Student: An isoleucine on one of the target's helices has several binder side chains gathered around it. The target is a SnoaL-like protein from Oryzihumus: MAQHQQTIIPPRTFDLQGFTAAVRAKDADRWSDYFDEDAEWLEFRHDQPPSHPHRMQGNIAIHAGLRSVCAGDYGMEVEDTAMSGPNVWFRLVLTRPDGSRVLEHVHLAVADNGLIHRQTDIEAWDLT

The starting design is a 78-residue minibinder: MDRERKERRAEQLLDTMHQYRRRLRARGEEPSDNPDYTRLADFYAEATNALRDGSDLSDALDRRMAEAIARVRAVLAR

In silico complex, binder last:
């Protein structure tokens, strides 16, 4: 009888360099691959308050949202990354063609398999 | 309306979409380059949001999910 009563897989480190490269390249396929199949992405912004966030549930929905964002005419920058244990933080800056910006403070909760289980964004938008 | 039944169908659609994604990758294709996949994924995202916030609990939505599942299964059977 095997002594493994549960699957014991060593924690995988999150590939922060690959993740940020995919974001900067606006590569929706590579970007979405960093999310676990049942991952959740929550966004809080001026018209999506904490009681009614924008939510993408699962990797398929997240990929669909990323395809839409990546198709948009935005410049994307990743700034001020930090990682501590299963937590990753950074600022995502989207610059629209008219120069207005969306500033996103992002937290990633990484699971033991090295994939994102939850992303939470707090967003500030230039409004026109 | 039986919200639980519709939520179970959405989970079934999710599972079949994951199989579709894996099949495309096995053939060397990216999911974003396949219009059939992207249309179905966009529908899945819309359907799950509508079910979650209760804005569409109709039998029509349920039938569309069933059609999507059947479509993917037909593709996977080829």
């Amino acid at each position: 009888m095997a002594q493994h009563q549960q699957t014991i897989i060593p924690p995988r480190t999150f590939d922060l360099q690959g993740f940020t490269a995919a974001v900067r390249a606006k590569d929706a396929d590579r970007w979405s691959d960093y999310f676990d199949e049942d991952a959740e992405w929550l966004e809080f912004r001026h018209d999506q308050p904490p009681s009614h966030p924008h939510r993408m549930q699962g990797n398929i929905a997240i990929h669909a949202g990323l395809r839409s964002v990546c198709a948009g005419d935005y410049g994307m920058e990743v700034e001020d990354t930090a990682m501590s244990g299963p937590n990753v933080w950074f600022r995502l800056v989207l610059t629209r063609p008219d120069g207005s910006r969306v500033l996103e403070h992002v937290h990633l909760a990484v699971a033991d398999n090295g994939l994102i289980h939850r992303q939470t964004d707090i967003e500030a938008w230039d409004l026109t | 309306m039986d919200r639980e039944r519709k939520e179970r169908r959405a989970e079934q659609l999710l599972d079949t979409m994951h199989q579709y994604r894996r099949r495309l990758r096995a053939r060397g294709e990216e999911p974003s380059d396949n219009p059939d996949y992207t249309r179905l994924a966009d529908f899945y995202a819309e359907a799950t949001n509508a079910l979650r916030d209760g804005s569409d609990l109709s039998d029509a939505l349920d039938r569309r999910m069933a059609e999507a599942i059947a479509r993917v299964r037909a593709v996977l059977a080829r």

Tutor: That is the target's Ile60, with charged residues such as Asp29, Asp33 and Arg67 nearby. All the structures and binding effects we discuss are computed, not measured. Each round mutates the working design, the best binder so far.

Student: We begin with binder Arg52 to Tyr. The arginine lies against target Arg55 and hydrogen-bonds to its backbone.

Tutor: This is predicted to be advantageous, and Tyr52 enters the working design. The ring still rests on Arg55, and the gain probably comes from no longer pressing two positive charges together.

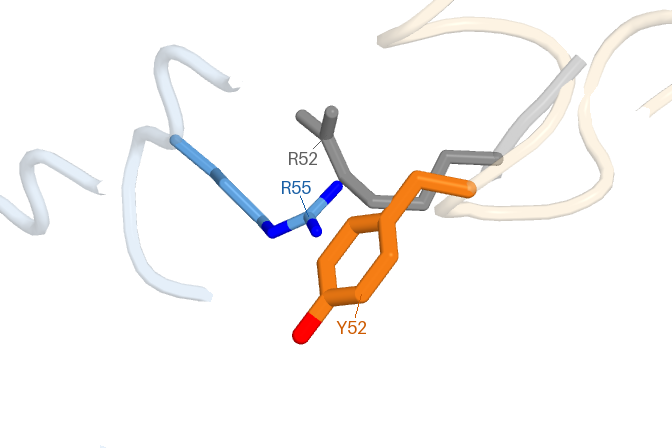
Arg52 to Tyr beside target Arg55, with the old side chain gray, the new one orange and target residues blue. These views use one predicted model apiece and draw its polar contacts as dashes; some don't hold up in repeat predictions, and the text doesn't count them.

Student: What about Thr38 to Ala? The threonine leans on target Arg67.

Tutor: It is predicted to be tolerated, with no real change, so Thr38 stays. Alanine only grazes Arg67, suggesting that this packing contributes little.

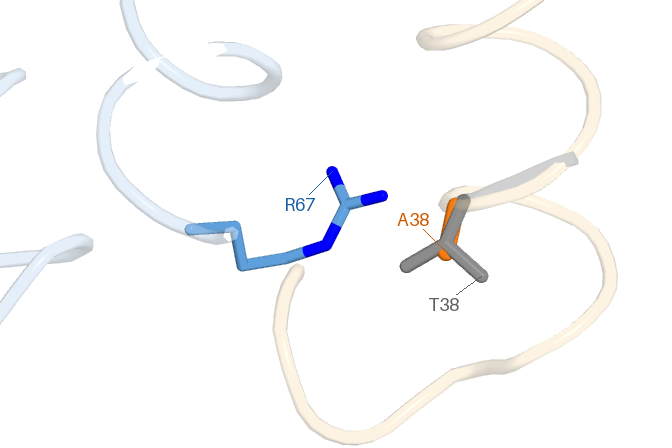
Thr38 to Ala beside target Arg67.

Student: Asp42 forms a salt bridge with the same arginine. How does Asp42 to Ser fare?

Tutor: The prediction is severely damaging. No reliable binding arrangement emerges, plausibly because a neutral serine cannot replace the charge pairing.

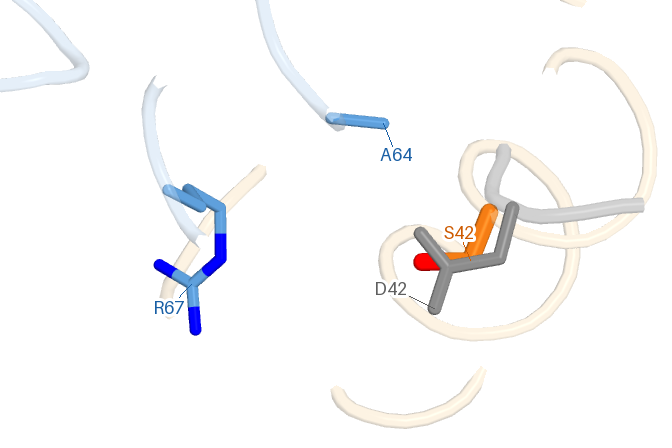
Asp42 to Ser near target Ala64 and Arg67.

Student: And Asp42 to Glu, at that same bridge?

Tutor: That too is predicted to be very damaging. Glutamate merely brushes target Ala64, and both the bridge and Thr38's contact with Arg67 disappear. Charge alone seems insufficient, since one extra carbon may misplace the carboxylate.

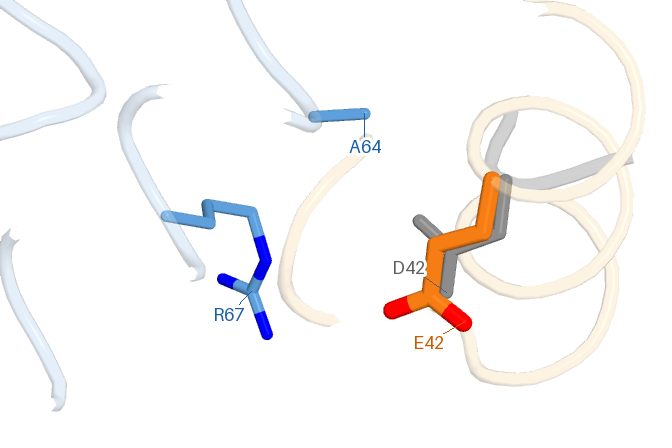
Asp42 to Glu near target Ala64 and Arg67.

Student: In the binder's first helix, His18 sits against target Glu37 and Ile60. What does His18 to Tyr do?

Tutor: It is predicted to be strongly damaging. Tyrosine keeps both contacts and adds a hydrogen bond to Glu37's backbone, but binder Met17 leaves Ile60 and binder Arg21 loses target Ser32 and Asp33. The larger ring apparently unsettles its neighbors.

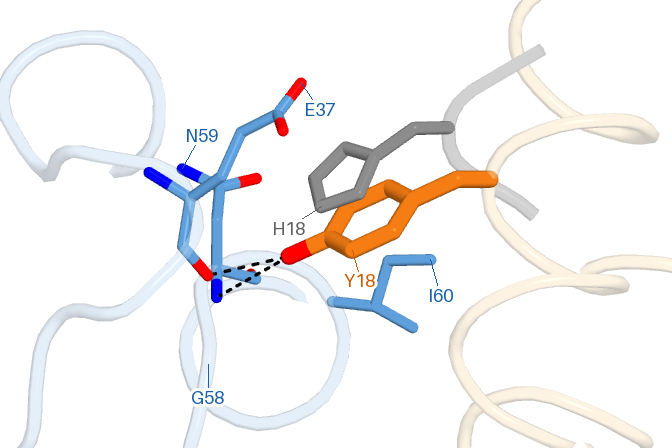
His18 to Tyr among target Glu37, Gly58, Asn59 and Ile60.

Student: Next is Arg25 to Met. The arginine pairs with target Asp33 but lies close to the target's positive Arg30.

Tutor: A heavily damaging mutation, by prediction. Methionine finds no lasting partner, the binder shifts, and Arg21 also loses Asp33. The salt bridge likely helps hold the binder in position, outweighing the repulsion.

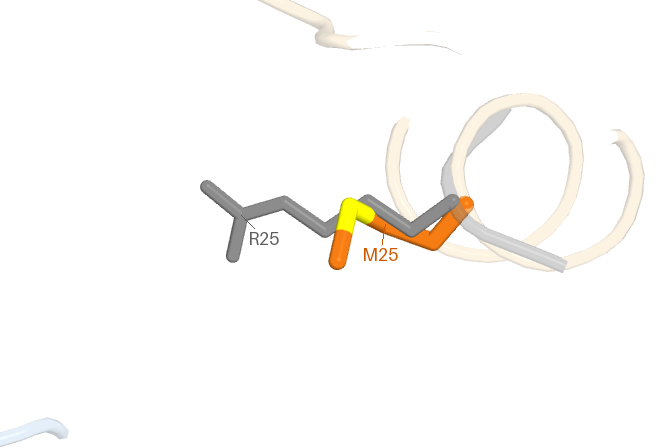
Arg25 to Met, with the old binder superposed and no target residue near enough to draw.

Student: What if Asp42 to Tyr puts a ring where the bridge to Arg67 is?

Tutor: The model finds it severely damaging and settles on no convincing complex. Together with serine and glutamate, this suggests the position needs both aspartate's charge and its short reach.

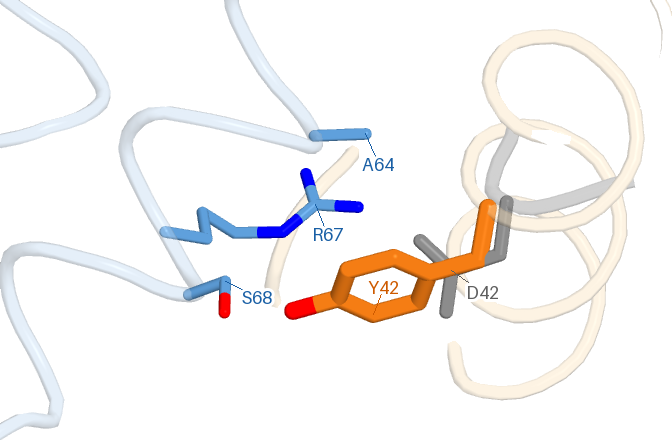
Asp42 to Tyr near target Ala64, Arg67 and Ser68.

Student: Binder Tyr37 makes only glancing contact with target Ile60 and His63. What happens with Tyr37 to Thr?

Tutor: It is predicted to be highly damaging, leaving the binder's placement uncertain. Such light contacts don't explain that, though the ring may support the binder's own fold.

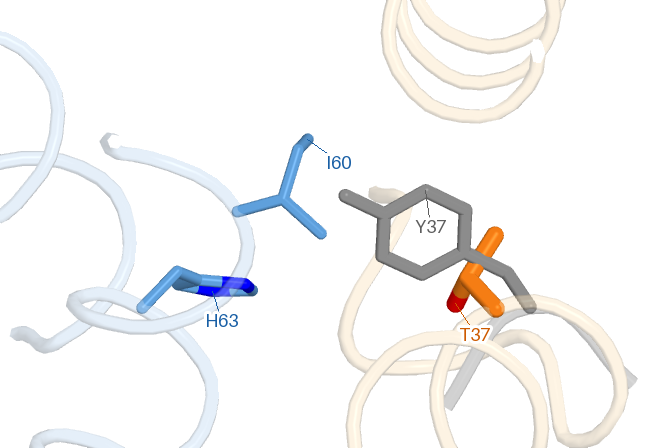
Tyr37 to Thr, superposed near target Ile60 and His63.

Student: And Met17 to His? The methionine nestles against target Ile60.

Tutor: The computed effect is again very damaging, with no dependable docking. A flexible, greasy chain probably fits isoleucine better than a rigid, polar ring does.

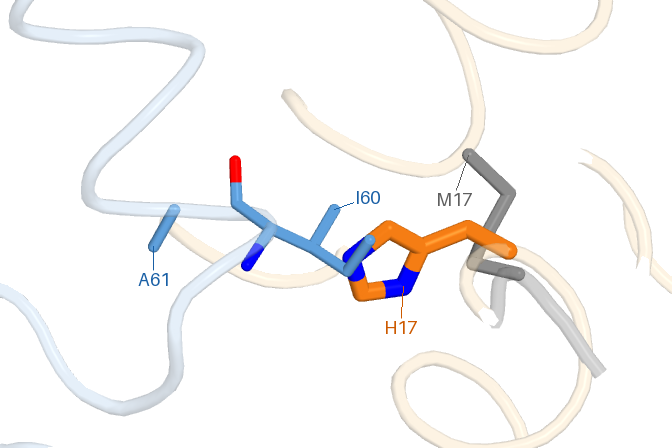
Met17 to His, superposed near target Ile60 and Ala61.

Student: This round combines Arg21 to Tyr and Tyr44 to Phe. Arg21 bonds to target Ser32 and Asp33, while Tyr44 covers Ile60 and Ala61 and hydrogen-bonds to the backbone of Gln57.

Tutor: Together they are predicted to be severely damaging, and no clear complex forms. Both remove polar links, but this round cannot assign the blame to either.

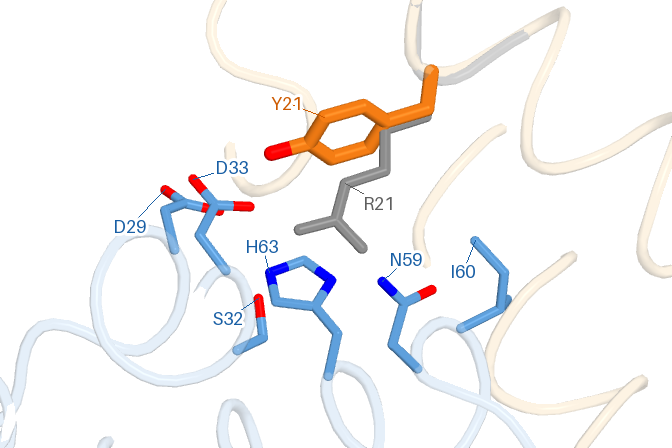
Arg21 to Tyr, superposed near target Asp29, Ser32, Asp33, Asn59, Ile60 and His63.

Student: In the binder's loop, Glu30 bridges to target Arg30 and lies against target Asp29. What does Glu30 to Arg bring?

Tutor: It is predicted to be strongly advantageous and joins the working design. The new arginine forms salt bridges with target Asp27 and Asp29, and binder Ser32 gains a hydrogen bond to His63. Turning repulsion into attraction at this acidic patch likely more than repays the lost bridge.

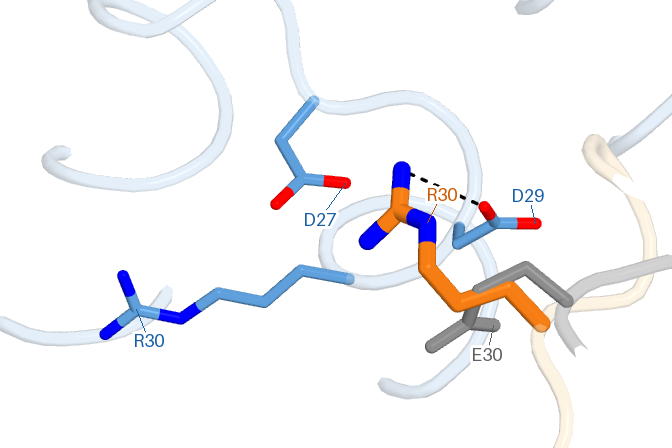
Glu30 to Arg beside target Asp27, Asp29 and Arg30.

Student: How about Ala45 to Met? The alanine touches target Ala61.

Tutor: The prediction is damaging, so it is set aside. Methionine reaches to Ala64 instead, a trade that doesn't by itself explain the loss.

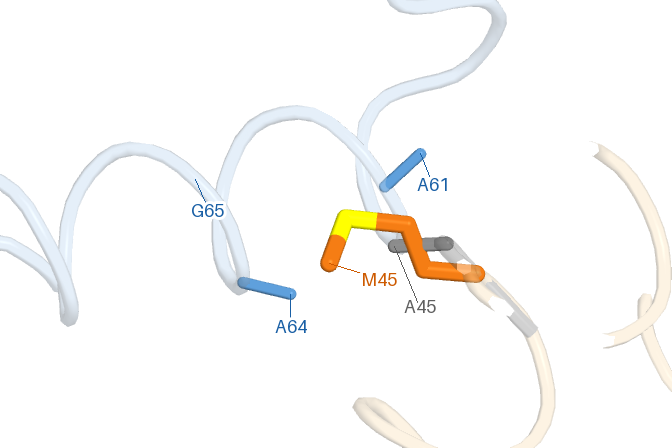
Ala45 to Met near target Ala61, Ala64 and Gly65.

Student: Now Arg21 to Tyr comes with Ala45 to Met. Arg21 contacts target Ser32, Asp33 and Ile60, and Ala45 still touches Ala61.

Tutor: This pair is predicted to be advantageous, and both are carried forward. Tyr21 lies on Ile60 and His63, Met45 covers Ala64 and Gly65, and binder Leu14 and Tyr37 gain contacts with Ala61 and His63. Broader packing along this target helix may compensate for the lost polar bonds.

Since Met45 alone is predicted to be damaging, Tyr21 helps in its company. We cannot say what Tyr21 does alone, and its earlier round with Phe44 also lacks the loop arginine.

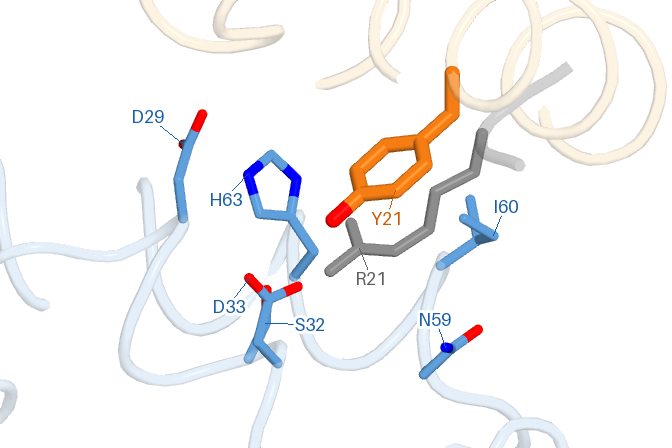
Arg21 to Tyr among target Asp29, Ser32, Asp33, Asn59, Ile60 and His63.

Student: What about Ser32 to Thr with Ala41 to His? Binder Ser32 hydrogen-bonds to target Asp29 through side chain and backbone, and Ala41 just skims Ala64 and Arg67.

Tutor: The combination is predicted to be very damaging. Thr32 bonds to Asp33 instead, His41 bonds to His63 and Ile60's backbone, and the binder shifts, taking Tyr21 off Ile60 and His63. Added bulk may force the move, though neither mutation can be singled out.

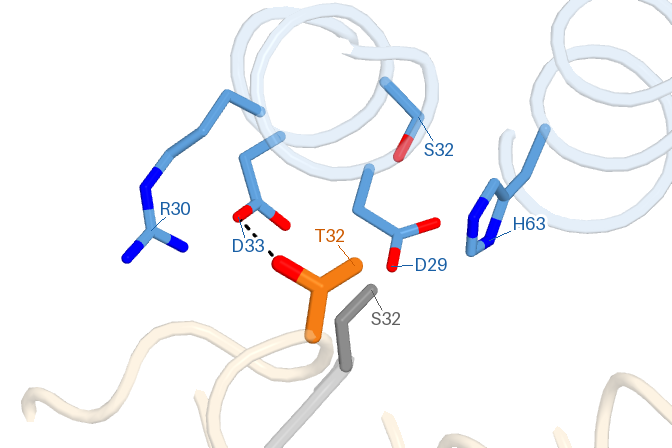
Ser32 to Thr, with the old binder superposed, near target Asp29, Arg30, Ser32, Asp33 and His63.

Student: Binder Arg30 now bridges to target Asp27 and rests on Asp29. How does Arg30 to Tyr compare?

Tutor: It is predicted to be damaging, so arginine remains. Tyrosine holds no consistent contact, and binder Ser32 loses its backbone bond to Asp29. The patch seems to reward positive charge, which neither tyrosine nor glutamate offers.

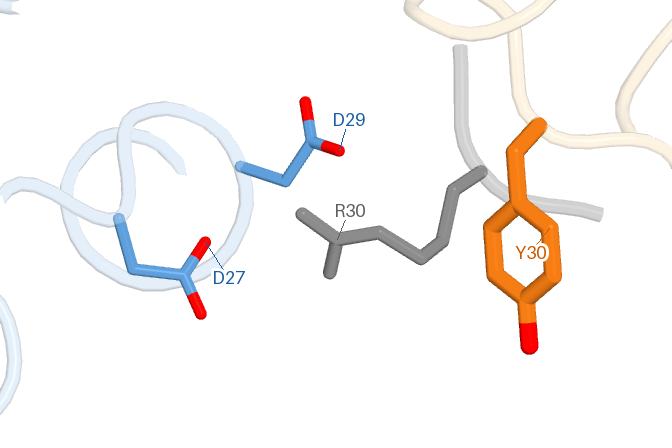
Arg30 to Tyr near target Asp27 and Asp29.

Student: And binder Ser32 to Glu, replacing those hydrogen bonds' serine beside Asp29?

Tutor: Severely damaging, the prediction says, with no trustworthy placement of the binder. A longer, negative side chain probably crowds and repels the aspartate.

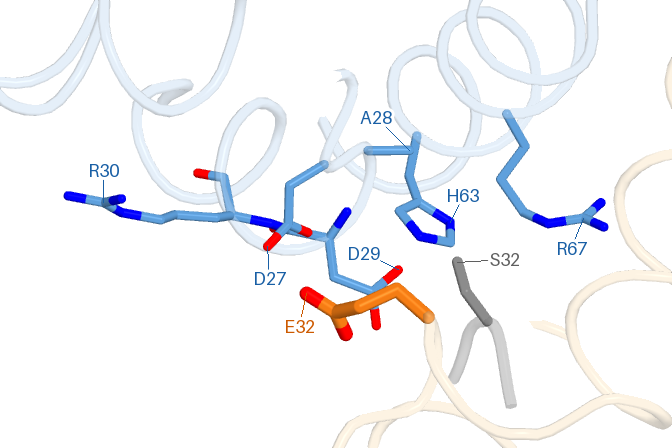
Ser32 to Glu, superposed near target Asp27, Ala28, Asp29, Arg30, His63 and Arg67.

Student: Which design is best overall?

Tutor: The one carrying Arg21 to Tyr, Glu30 to Arg, Ala45 to Met and Arg52 to Tyr. It is predicted to be far better than the start, with a confidently modelled interface: MDRERKERRAEQLLDTMHQYYRRLRARGERPSDNPDYTRLADFYMEATNALYDGSDLSDALDRRMAEAIARVRAVLAR

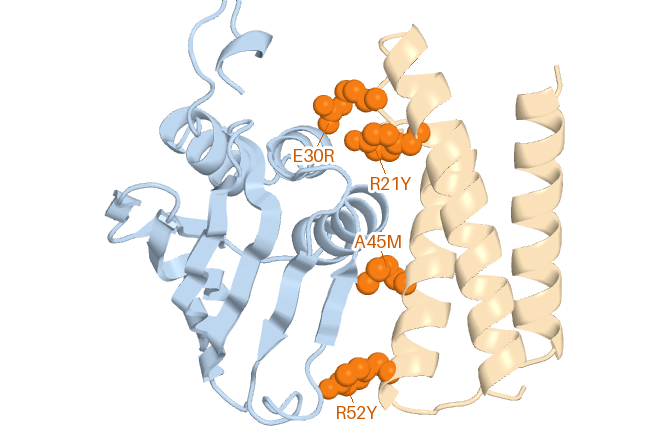
The final complex, with the target pale blue, the binder pale orange and the changed side chains as orange spheres.

Student: So what does this target want from a binder?

Tutor: The predictions favor nonpolar and aromatic cover for the target helix running from Ile60 to Gly65. Binder Leu14, Met17, His18 and Tyr21 surround Ile60, with Tyr37, Tyr44 and Met45 alongside, and Met45 is favored only together with Tyr21.

Around that core they favor well-placed charges: binder Asp42 for target Arg67, Arg25 for Asp33, and Arg30 for Asp27, with a small serine at 32 bonding to Asp29. At binder position 52 they prefer a neutral ring, which ends up against target Gln48, His52, Pro53 and His54. Position 38 is more forgiving.

They argue against acids facing Asp29, a longer or neutral replacement for Asp42, a polar ring at 17, a larger ring at 18, and shrinking Tyr37, however little of the target it touches.